# Side-chain replacements in a minibinder against a DUF1801 domain-containing protein

The target is a bacterial DUF1801 domain-containing protein.

Target sequence: MQWEAITLEALYDKILAAEEQMQGELWRFWQLIQIFPEKWQQTPYGKHGGGFWVVAVVGKNIIWYNDIEEGFNLSSYEQYGSFRDYWCNQDELAEPVQALLTEIKMGGGGFGQAGPPQNMYA

Starting binder sequence: MRVVMAKTLEKVKEKAKKVSESLGGDVNIVSFLMKENGEEKYTAMILEKDIDPEIQLAKVGLKIN

Folding the sequences together gives this model.
Amino acid sequence: MQWEAITLEALYDKILAAEEQMQGELWRFWQLIQIFPEKWQQTPYGKHGGGFWVVAVVGKNIIWYNDIEEGFNLSSYEQYGSFRDYWCNQDELAEPVQALLTEIKMGGGGFGQAGPPQNMYA
Amino acid sequence: MRVVMAKTLEKVKEKAKKVSESLGGDVNIVSFLMKENGEEKYTAMILEKDIDPEIQLAKVGLKIN
């Protein structure tokens, strides 16, 4: 059996199906973070397919499709266009999108802000 | 915005029609031919009717011509 990389048209079919399950804040978040899919390099598993399709980029986070294991995954990257962390989740797109949104909402500390007087006496 | 893609115009129109019907038919559809890795693909974008198509497409770096 000869494996072939997922086509962009088939990838969009999977994205469309997942979008039907997104609404409200999740839908808006997905609209903000998505990119036109790009193939990024990943070694060694991405070489035969010419990389893996990345569908979203937020800071150091990417959401990408593992077309070997047939699922969307969330990884970090150091240099735009490539990534190292290979994951084998078989999730639909909504799952990593929700996971990233949840992480952002829960982990928002550490950013210094100057505001009204209540912050001046800490 | 939703995106469908196919190798033929007939197929992309069929996919776009299904999306339009699932959304109640109140959409604008913009279609165009794209080239990806040397292969030609028909793409249709299904846009919200109440928002200017140029504004929606600008979010993903696309322009209507």
């Amino acid at each position: 059996m000869q494996w072939e990389a997922i086509t962009l048209e088939a990838l969009y079919d999977k994205i469309l199906a997942a979008e039907e399950q997104m609404q409200g804040e999740l839908w808006r978040f997905w609209q903000l973070i998505q990119i036109f899919p790009e193939k990024w390099q990943q070694t060694p598993y991405g070489k035969h397919g010419g990389g893996f399709w990345v569908v979203a980029v937020v800071g150091k986070n990417i959401i990408w499709y593992n077309d070997i294991e047939e699922g969307f995954n969330l990884s970090s990257y150091e240099q735009y266009g490539s990534f190292r962390d290979y994951w084998c989740n078989q999730d639909e797109l909504a799952e990593p999108v929700q996971a990233l949104l949840t992480e952002i909402k829960m982990g928002g500390g550490g950013f210094g802000q100057a505001g009204p007087p209540q912050n001046m006496y800490a | 915005m939703r995106v469908v893609m196919a190798k033929t115009l007939e197929k992309v129109k069929e996919k776009a029609k299904k999306v339009s019907e699932s959304l109640g038919g109140d959409v604008n559809i913009v279609s165009f031919l794209m080239k990806e890795n040397g292969e030609e693909k028909y793409t249709a974008m299904i846009l919200e009717k109440d928002i200017d198509p140029e504004i929606q497409l600008a979010k993903v770096g696309l322009k209507i011509n």

All structures and binding changes described here are computational predictions, unconfirmed by measurement.

Round 1. Swapping in glutamine in place of Met5 and methionine in place of Ala6 is predicted to leave a weaker binder than the starting design. Met5, on the binder's first strand, lies against the target's Leu8, Glu9 and Tyr12, while binder Ala6 only grazes that glutamate. The variant has no reliable pose, but a polar amide plausibly suits the leucine and aromatic ring less well than methionine does.

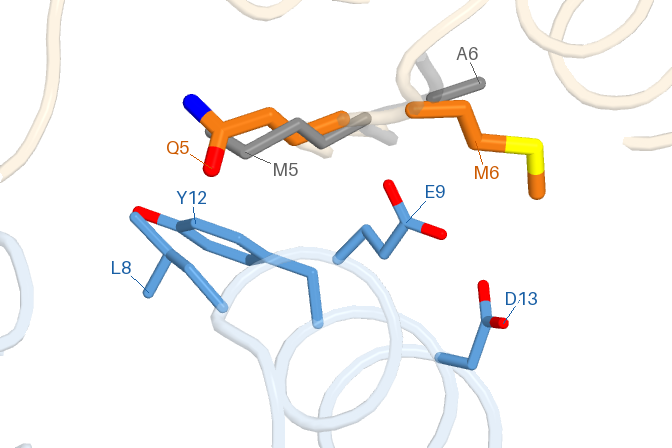
Glutamine in place of Met5 and methionine in place of Ala6 are overlaid on the earlier pose, with old side chains gray, new ones orange, and target Leu8, Glu9, Tyr12 and Asp13 blue. In every panel, a dashed line is a polar contact in that particular model; the text counts only contacts that most of the models share.

Round 2. The variant with lysine in place of Arg2, valine in place of Ala6 and lysine in place of Glu36 is predicted to be affinity-lowering. Binder Arg2, on the first strand, rests on target Leu16 and Trp27, and binder Glu36, on the second, meets target Leu8. Lysine keeps arginine's charge but lacks its flat guanidinium group, which often packs well against aromatic rings. That may matter, though the new contacts cannot be modelled with confidence.

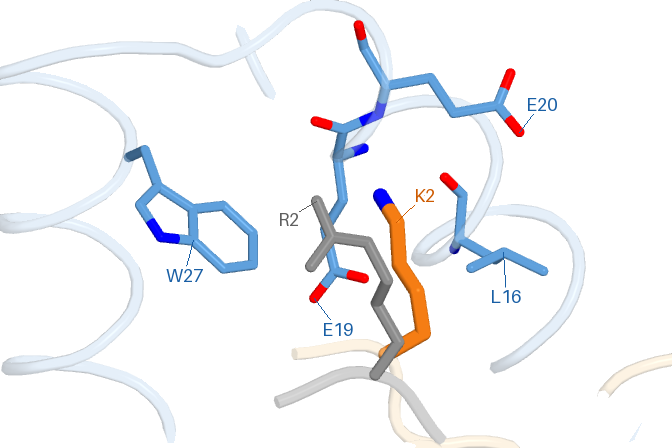
Lysine in place of Arg2 is overlaid on the earlier pose beside target Leu16, Glu19, Glu20 and Trp27.

Round 3. With leucine in place of both Arg2 and Glu36, and proline in place of Leu62, predicted binding is down against the best design so far. All three binder positions touch the target beforehand, with Leu62 reaching from a loop to target Phe36. No dependable pose emerges. Leucine may lack arginine's reach, and proline may bend the loop away from the ring.

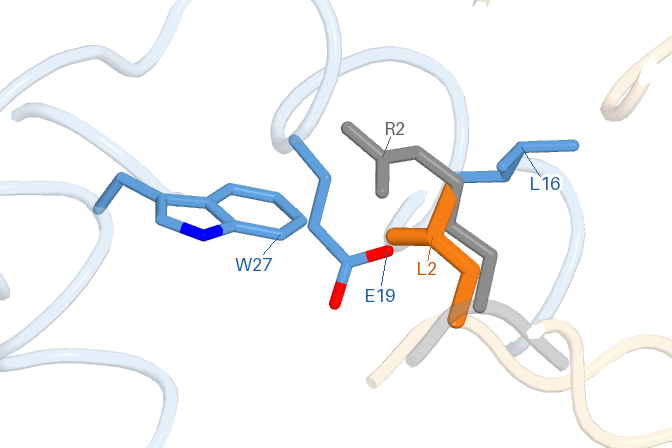
Leucine in place of Arg2 is shown with target Leu16, Glu19 and Trp27.

Round 4. Swapping in valine in place of Thr43 and isoleucine in place of Val60 is expected to leave about as good a binder. Neither Thr43, on the binder's third strand, nor Val60, on its second helix, holds a lasting contact with the target, so there may be little to lose. The variant's placement is uncertain, and the starting design stays.

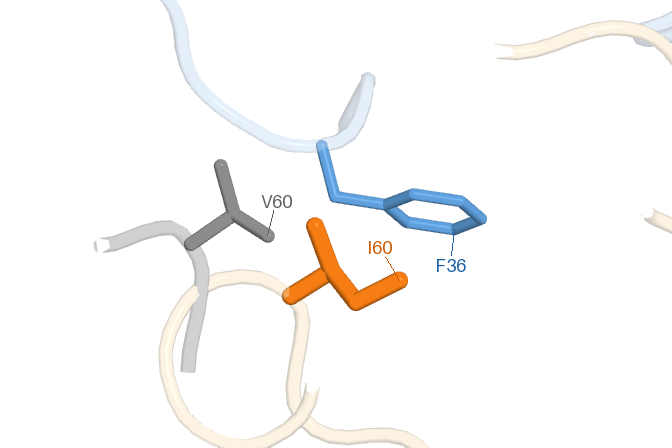
Isoleucine in place of Val60 is shown with target Phe36.

Round 5. The variant with leucine in place of Arg2, lysine in place of Ala6 and tryptophan in place of Met45 is computed to be affinity-lowering. Met45, on the binder's third strand, touches target Phe36, and a rigid indole might crowd a space that flexible methionine fits. Removing the arginine from target Leu16 and Trp27 could equally be responsible, and there is no trustworthy pose to consult.

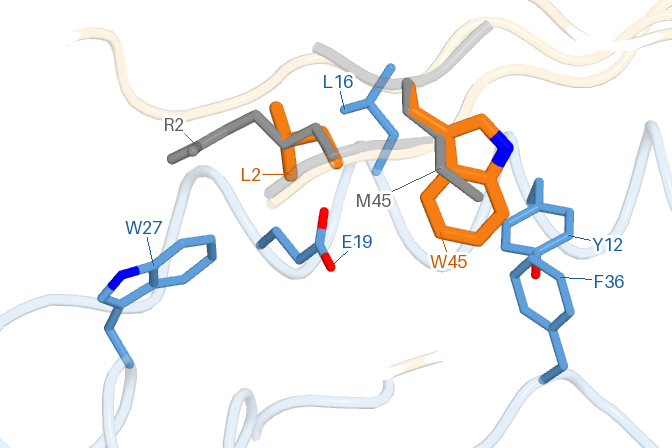
Leucine in place of Arg2 and tryptophan in place of Met45 are overlaid on the earlier pose with target Tyr12, Leu16, Glu19, Trp27 and Phe36.

Round 6. With valine in place of Thr43 and glutamine in place of Asn65, predicted binding is roughly flat against the best design so far. Neither the strand position nor the binder's last residue engages the target steadily, before or after. An unchanged outcome fits such modest replacements outside the interface, and neither is kept.

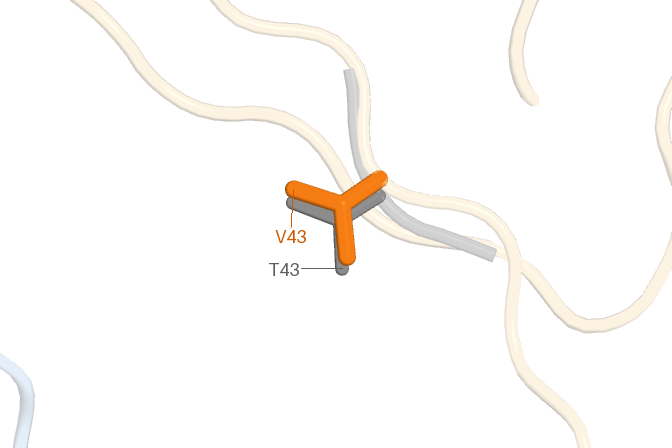
Valine in place of Thr43 is shown with no target residue near enough to draw.

Round 7. Swapping in histidine in place of both Met1 and Lys15 is predicted to weaken binding. Binder Met1 hydrogen-bonds through its backbone to target Gln31, and Lys15, on the binder's first helix, forms a salt bridge with target Asp13. Histidine is shorter than lysine and mostly neutral, so it would probably sustain that bridge poorly, although the variant cannot be placed reliably.

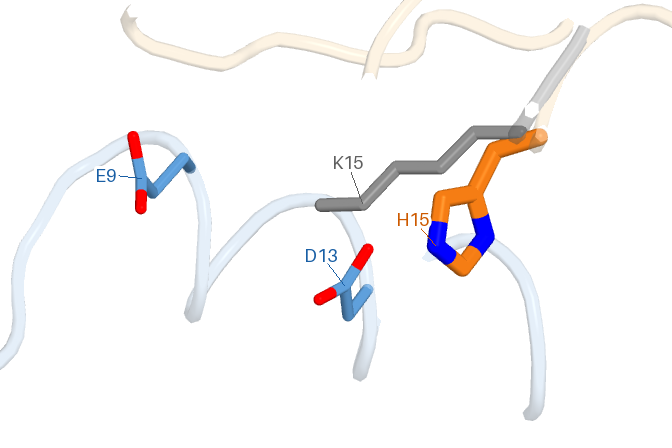
Histidine in place of Lys15 is overlaid on the earlier pose near target Glu9 and Asp13.

Round 8. The variant with tyrosine in place of Arg2 and arginine in place of both Lys7 and Lys15 is modelled as affinity-lowering. The binder's loop residue Lys7 lies against target Glu9, and its Lys15 pairs with target Asp13. Both positions stay positive, so the cost may come from arginine's different shape, or from tyrosine fitting poorly against target Leu16 and Trp27. The new contacts are too uncertain to decide.

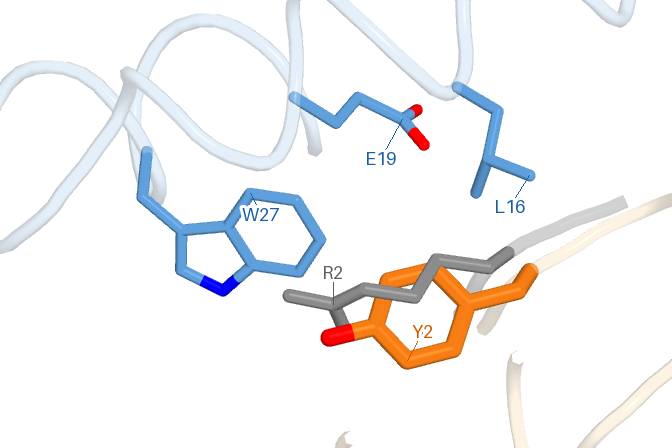
Tyrosine in place of Arg2 is overlaid on the earlier pose beside target Leu16, Glu19 and Trp27.

Round 9. With glutamate in place of both Lys11 and Gln56, and isoleucine in place of Val60, predicted binding is up against the best design so far. None of the old residues has a steady target contact. On the binder's second helix, Ile60 now presses against target Phe36 and Glu56 brushes it, while Glu11 on the first helix has no steady partner. Binder Met1 also gains contact with the ring as Met34 and Leu62 lose it. Isoleucine's extra carbon may supply useful reach, but it brings no gain in round 4, so its companions may matter. All three replacements are carried forward.

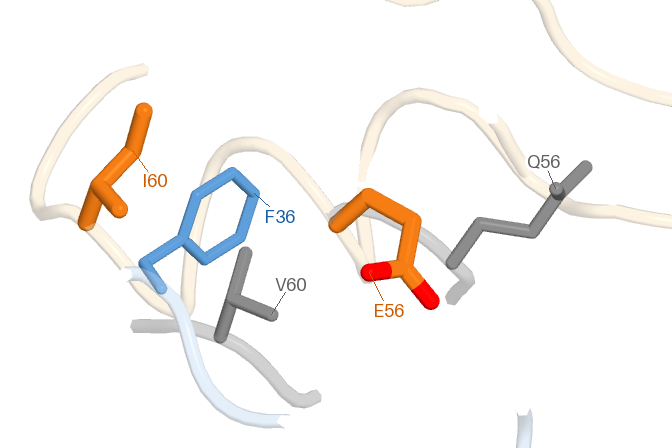
Isoleucine in place of Val60 and glutamate in place of Gln56 are shown by target Phe36, with the old binder laid onto the new pose.

Round 10. Swapping in asparagine in place of Lys59 and threonine in place of Leu62 is expected to leave a weaker binder. Lys59, on the binder's second helix, leans on target Phe36 in the best design so far, and asparagine does not. Position 62 has no steady contact either way. Binder Ile60 also loses Phe36, and binder Lys41 stops packing against target Glu9. Lysine's long hydrocarbon stem may help seat the helix on the ring.

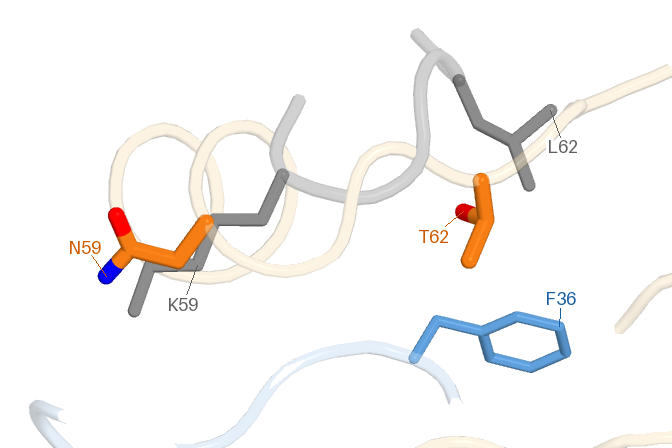
Asparagine in place of Lys59 and threonine in place of Leu62 are shown near target Phe36, with the old binder laid onto the new pose.

Round 11. The variant with lysine in place of Met1 and glutamate in place of Ser31 is predicted to be affinity-enhancing. Binder Lys1 keeps the backbone hydrogen bond to target Gln31 and the contact with target Phe36, and adds a hydrogen bond to target Gln34. Position 31, on the binder's second strand, stays out of steady contact, and binder Lys41 loses its packing against target Glu9. The added bond is a plausible contributor, though it is not tested alone. Both replacements are kept.

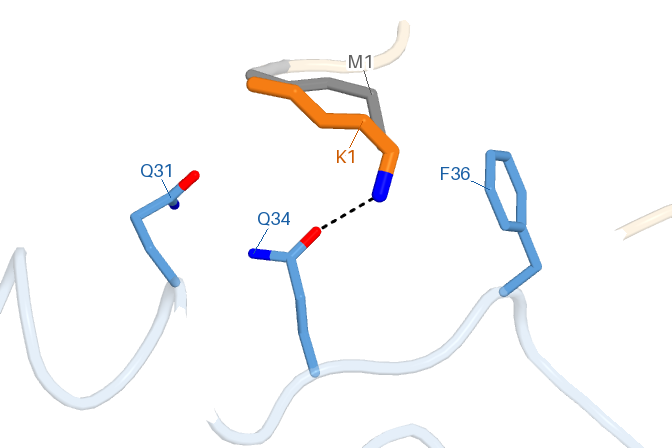
Lysine in place of Met1 is shown with target Gln31, Gln34 and Phe36.

Round 12. With methionine in place of Lys1, lysine in place of Asn28 and alanine in place of Leu57, computed binding is up against the best design so far. The restored Met1 retains only the backbone bond to target Gln31. Binder positions 28 (second strand) and 57 (second helix) have no steady target contact before or after, yet the interface shifts. Binder Met5 and Met34 gain target Phe36, and binder Ile60 gains target Gln34. Binder Glu11 no longer sits near the like charge of target Glu9, while binder Glu36 gives up packing on target Thr7 and a hydrogen bond to the backbone of target Leu8. The smaller alanine may let the helix settle differently. All three replacements go forward.

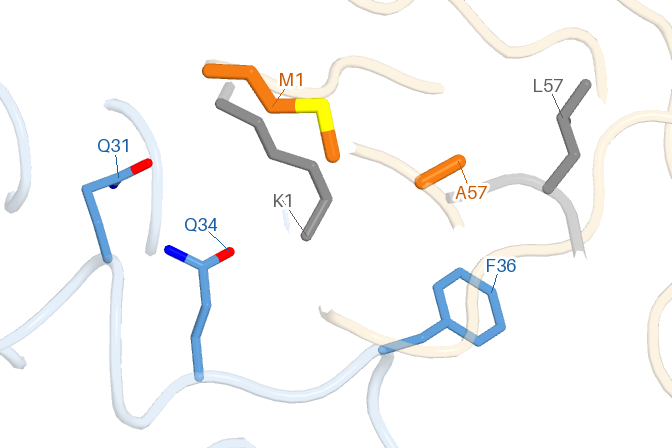
Methionine in place of Lys1 and alanine in place of Leu57 are shown with target Gln31, Gln34 and Phe36.

Round 13. Swapping in leucine in place of Val12, threonine in place of Leu62 and proline in place of Lys63 is predicted to leave a far weaker binder. Binder Leu62 is back against target Phe36 in the best design so far, and threonine loses that contact. Binder Met5 also leaves the ring and Ile60 leaves target Gln34 and Ile35, although binder Lys41 gains packing on target Glu9. Binder positions 12 and 63 have no steady contact in either form, so any effect there is probably through the fold.

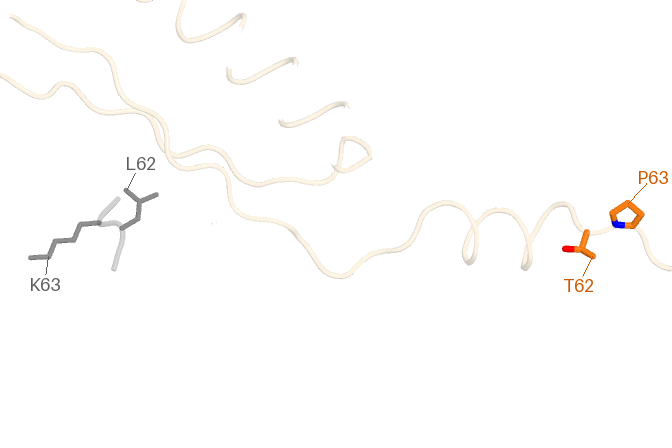
Threonine in place of Leu62 and proline in place of Lys63 are shown with the old binder laid onto the new pose and no target residue near enough to draw.

Round 14. The variant with asparagine in place of Lys28, leucine in place of Ala57 and valine in place of Ile60 is modelled as strongly affinity-lowering. Binder Ile60 spans target Gln34, Ile35 and Phe36 and shares a backbone-to-backbone hydrogen bond with Phe36. Valine keeps only the packing on Phe36, which binder Met5 and Leu62 both lose. Positions 28 and 57 still make no steady contact. These three reversions suggest that isoleucine and its surroundings work together to hold this target loop.

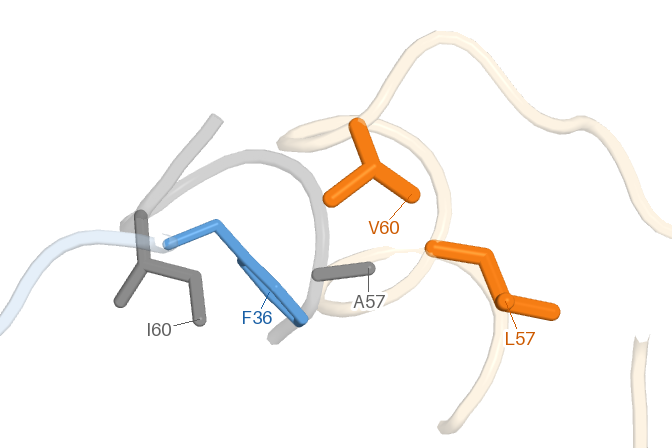
Valine in place of Ile60 and leucine in place of Ala57 are shown by target Phe36, with the old binder laid onto the new pose.

Round 15. With isoleucine in place of Val3, glutamate in place of Met5 and leucine in place of Ile60, predicted binding is sharply down. Beforehand, binder Val3 meets target Tyr12, and binder Met5 touches target Leu8, Glu9, Tyr12 and Phe36. Glutamate would bring a negative charge among nonpolar groups and next to another acid, while leucine's different branching could disturb the fit at target Gln34 to Phe36. Without a credible pose, both ideas remain inferences.

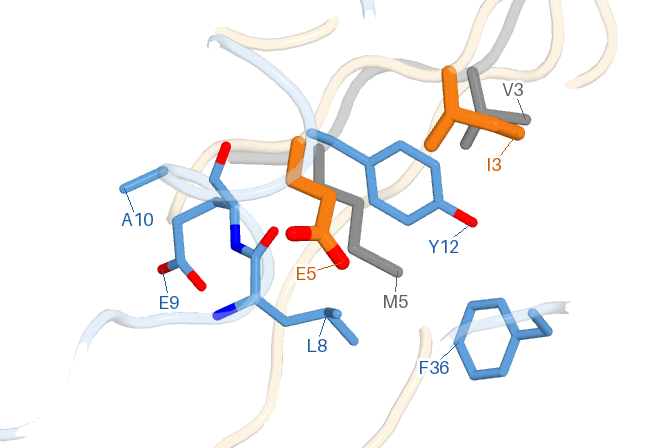
Glutamate in place of Met5 and isoleucine in place of Val3 are overlaid on the earlier pose with target Leu8, Glu9, Ala10, Tyr12 and Phe36.

Round 16. Swapping in alanine in place of Ser20 and isoleucine in place of Leu62 is expected to leave a much weaker binder. Position 20, on the binder's first helix, has no steady contact either way, but Ile62 misses the target's Phe36, which leucine reaches. Binder Glu36 loses target Leu8 and binder Ile60 loses target Ile35, while binder Lys41 gains packing on target Glu9. Since leucine and isoleucine are similarly hydrophobic, shape may be what counts at position 62.

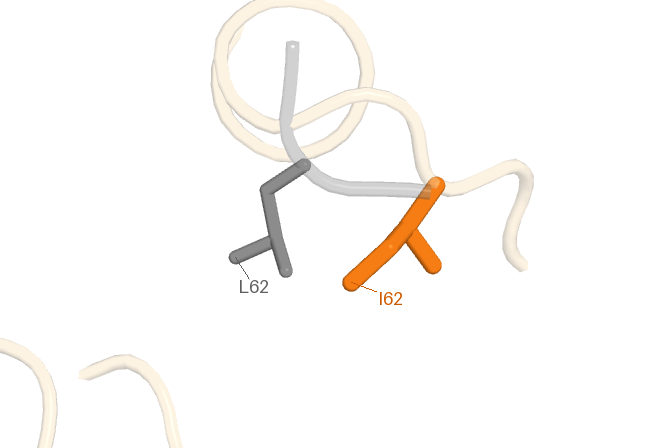
Isoleucine in place of Leu62 is shown with the old binder laid onto the new pose and no target residue close enough to include.

Round 17. The variant with threonine in place of Val3 and valine in place of Ala6 is computed to be strongly affinity-lowering. Threonine resembles valine in shape but would put a hydroxyl where binder Val3 packs against target Tyr12. Valine at binder position 6 adds bulk where alanine just skims target Glu9. Either could upset the first strand's fit, and no reliable pose distinguishes them.

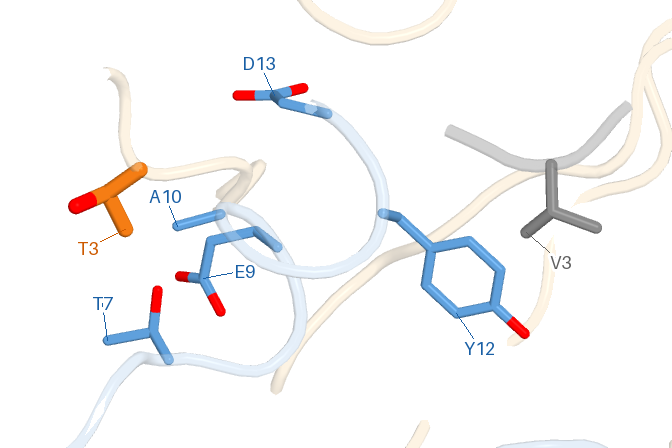
Threonine in place of Val3 is overlaid on the earlier pose with target Thr7, Glu9, Ala10, Tyr12 and Asp13.

Round 18. With tryptophan in place of Arg2, asparagine in place of Lys7 and methionine in place of Leu62, predicted binding is far below that of the best design so far. The old residues touch three separate parts of the target: Leu16 with Trp27, Glu9, and Phe36. The variant's placement is unresolved, but tryptophan may be too bulky, and asparagine removes a positive charge beside an acid.

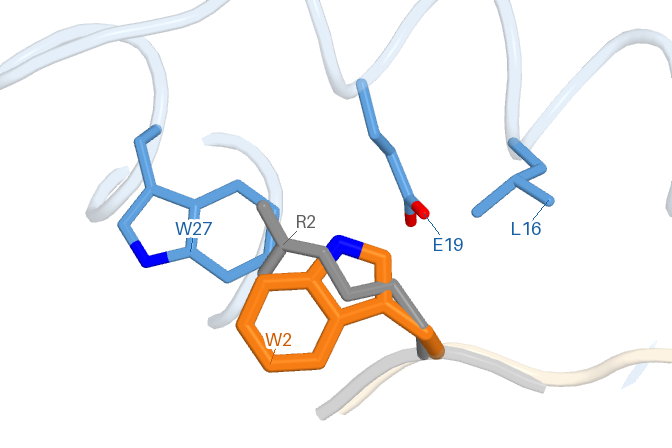
Tryptophan in place of Arg2 is shown with target Leu16, Glu19 and Trp27.

Round 19. Swapping in isoleucine in place of Arg2, phenylalanine in place of Lys59 and glutamate in place of Leu62 is predicted to leave a far weaker binder. Ile2 only grazes target Leu16 and Glu19 and misses target Trp27, suggesting that arginine's length matters. Binder Phe59, Glu62 and Met1 all touch target Phe36, but binder Met5 and Met34 lose it, and Ile60 loses target Gln34. A new backbone bond from binder Met1 to target Gln34 and a contact from binder Glu36 to target Thr7 apparently do not compensate.

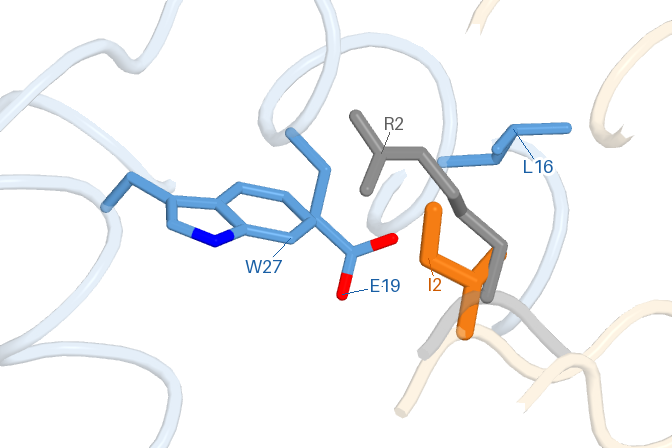
Isoleucine in place of Arg2 is shown with target Leu16, Glu19 and Trp27.

The best design overall comes from round 12 and is predicted to bind far better than the start, with a confidently modelled interface. Its new residues are Glu11, Lys28, Glu31, Glu56, Ala57 and Ile60.

Final binder sequence: MRVVMAKTLEEVKEKAKKVSESLGGDVKIVEFLMKENGEEKYTAMILEKDIDPEIEAAKIGLKIN

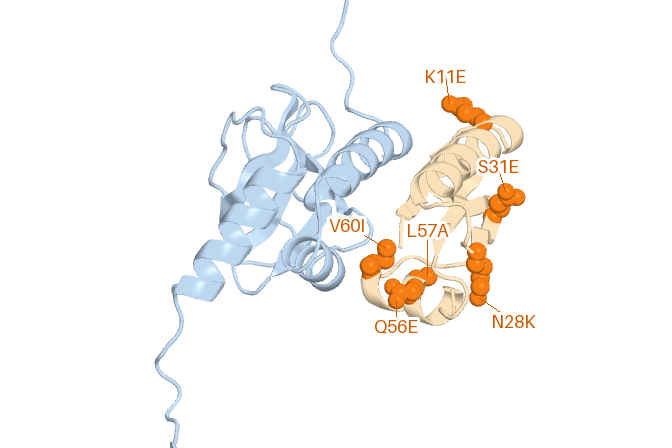
The whole final complex is shown with the target pale blue, the binder pale orange and side chains that differ from the start as orange spheres.

The predictions favor a binder that surrounds the target's Phe36 with well-fitted nonpolar side chains: methionines at 5 and 34, leucine at 62, and isoleucine at 60, which also lies along target Gln34 and Ile35 and hydrogen-bonds to the loop's backbone. This arrangement fares best with binder Lys28 and Ala57, whose contribution, if any, appears indirect.

Along the target's helices, they favor the binder's Val3 and Met5 against Tyr12, its long Arg2 across Leu16 and Trp27, its Val19 on Leu16, and its Glu36 beside Leu8. Binder lysines at 7, 15 and 41 complement the target's acidic Glu9 and Asp13. Binder position 1 bonds to target Gln31 through its backbone with either methionine or lysine.

The predictions disfavor polar residues at binder positions 3 and 5, larger ones at 6, and every tested substitute for Arg2, Lys7, Lys15 or Leu62, even close chemical relatives. Because these replacements all come in combinations, each warning reflects a pattern across variants and not the isolated effect of one residue.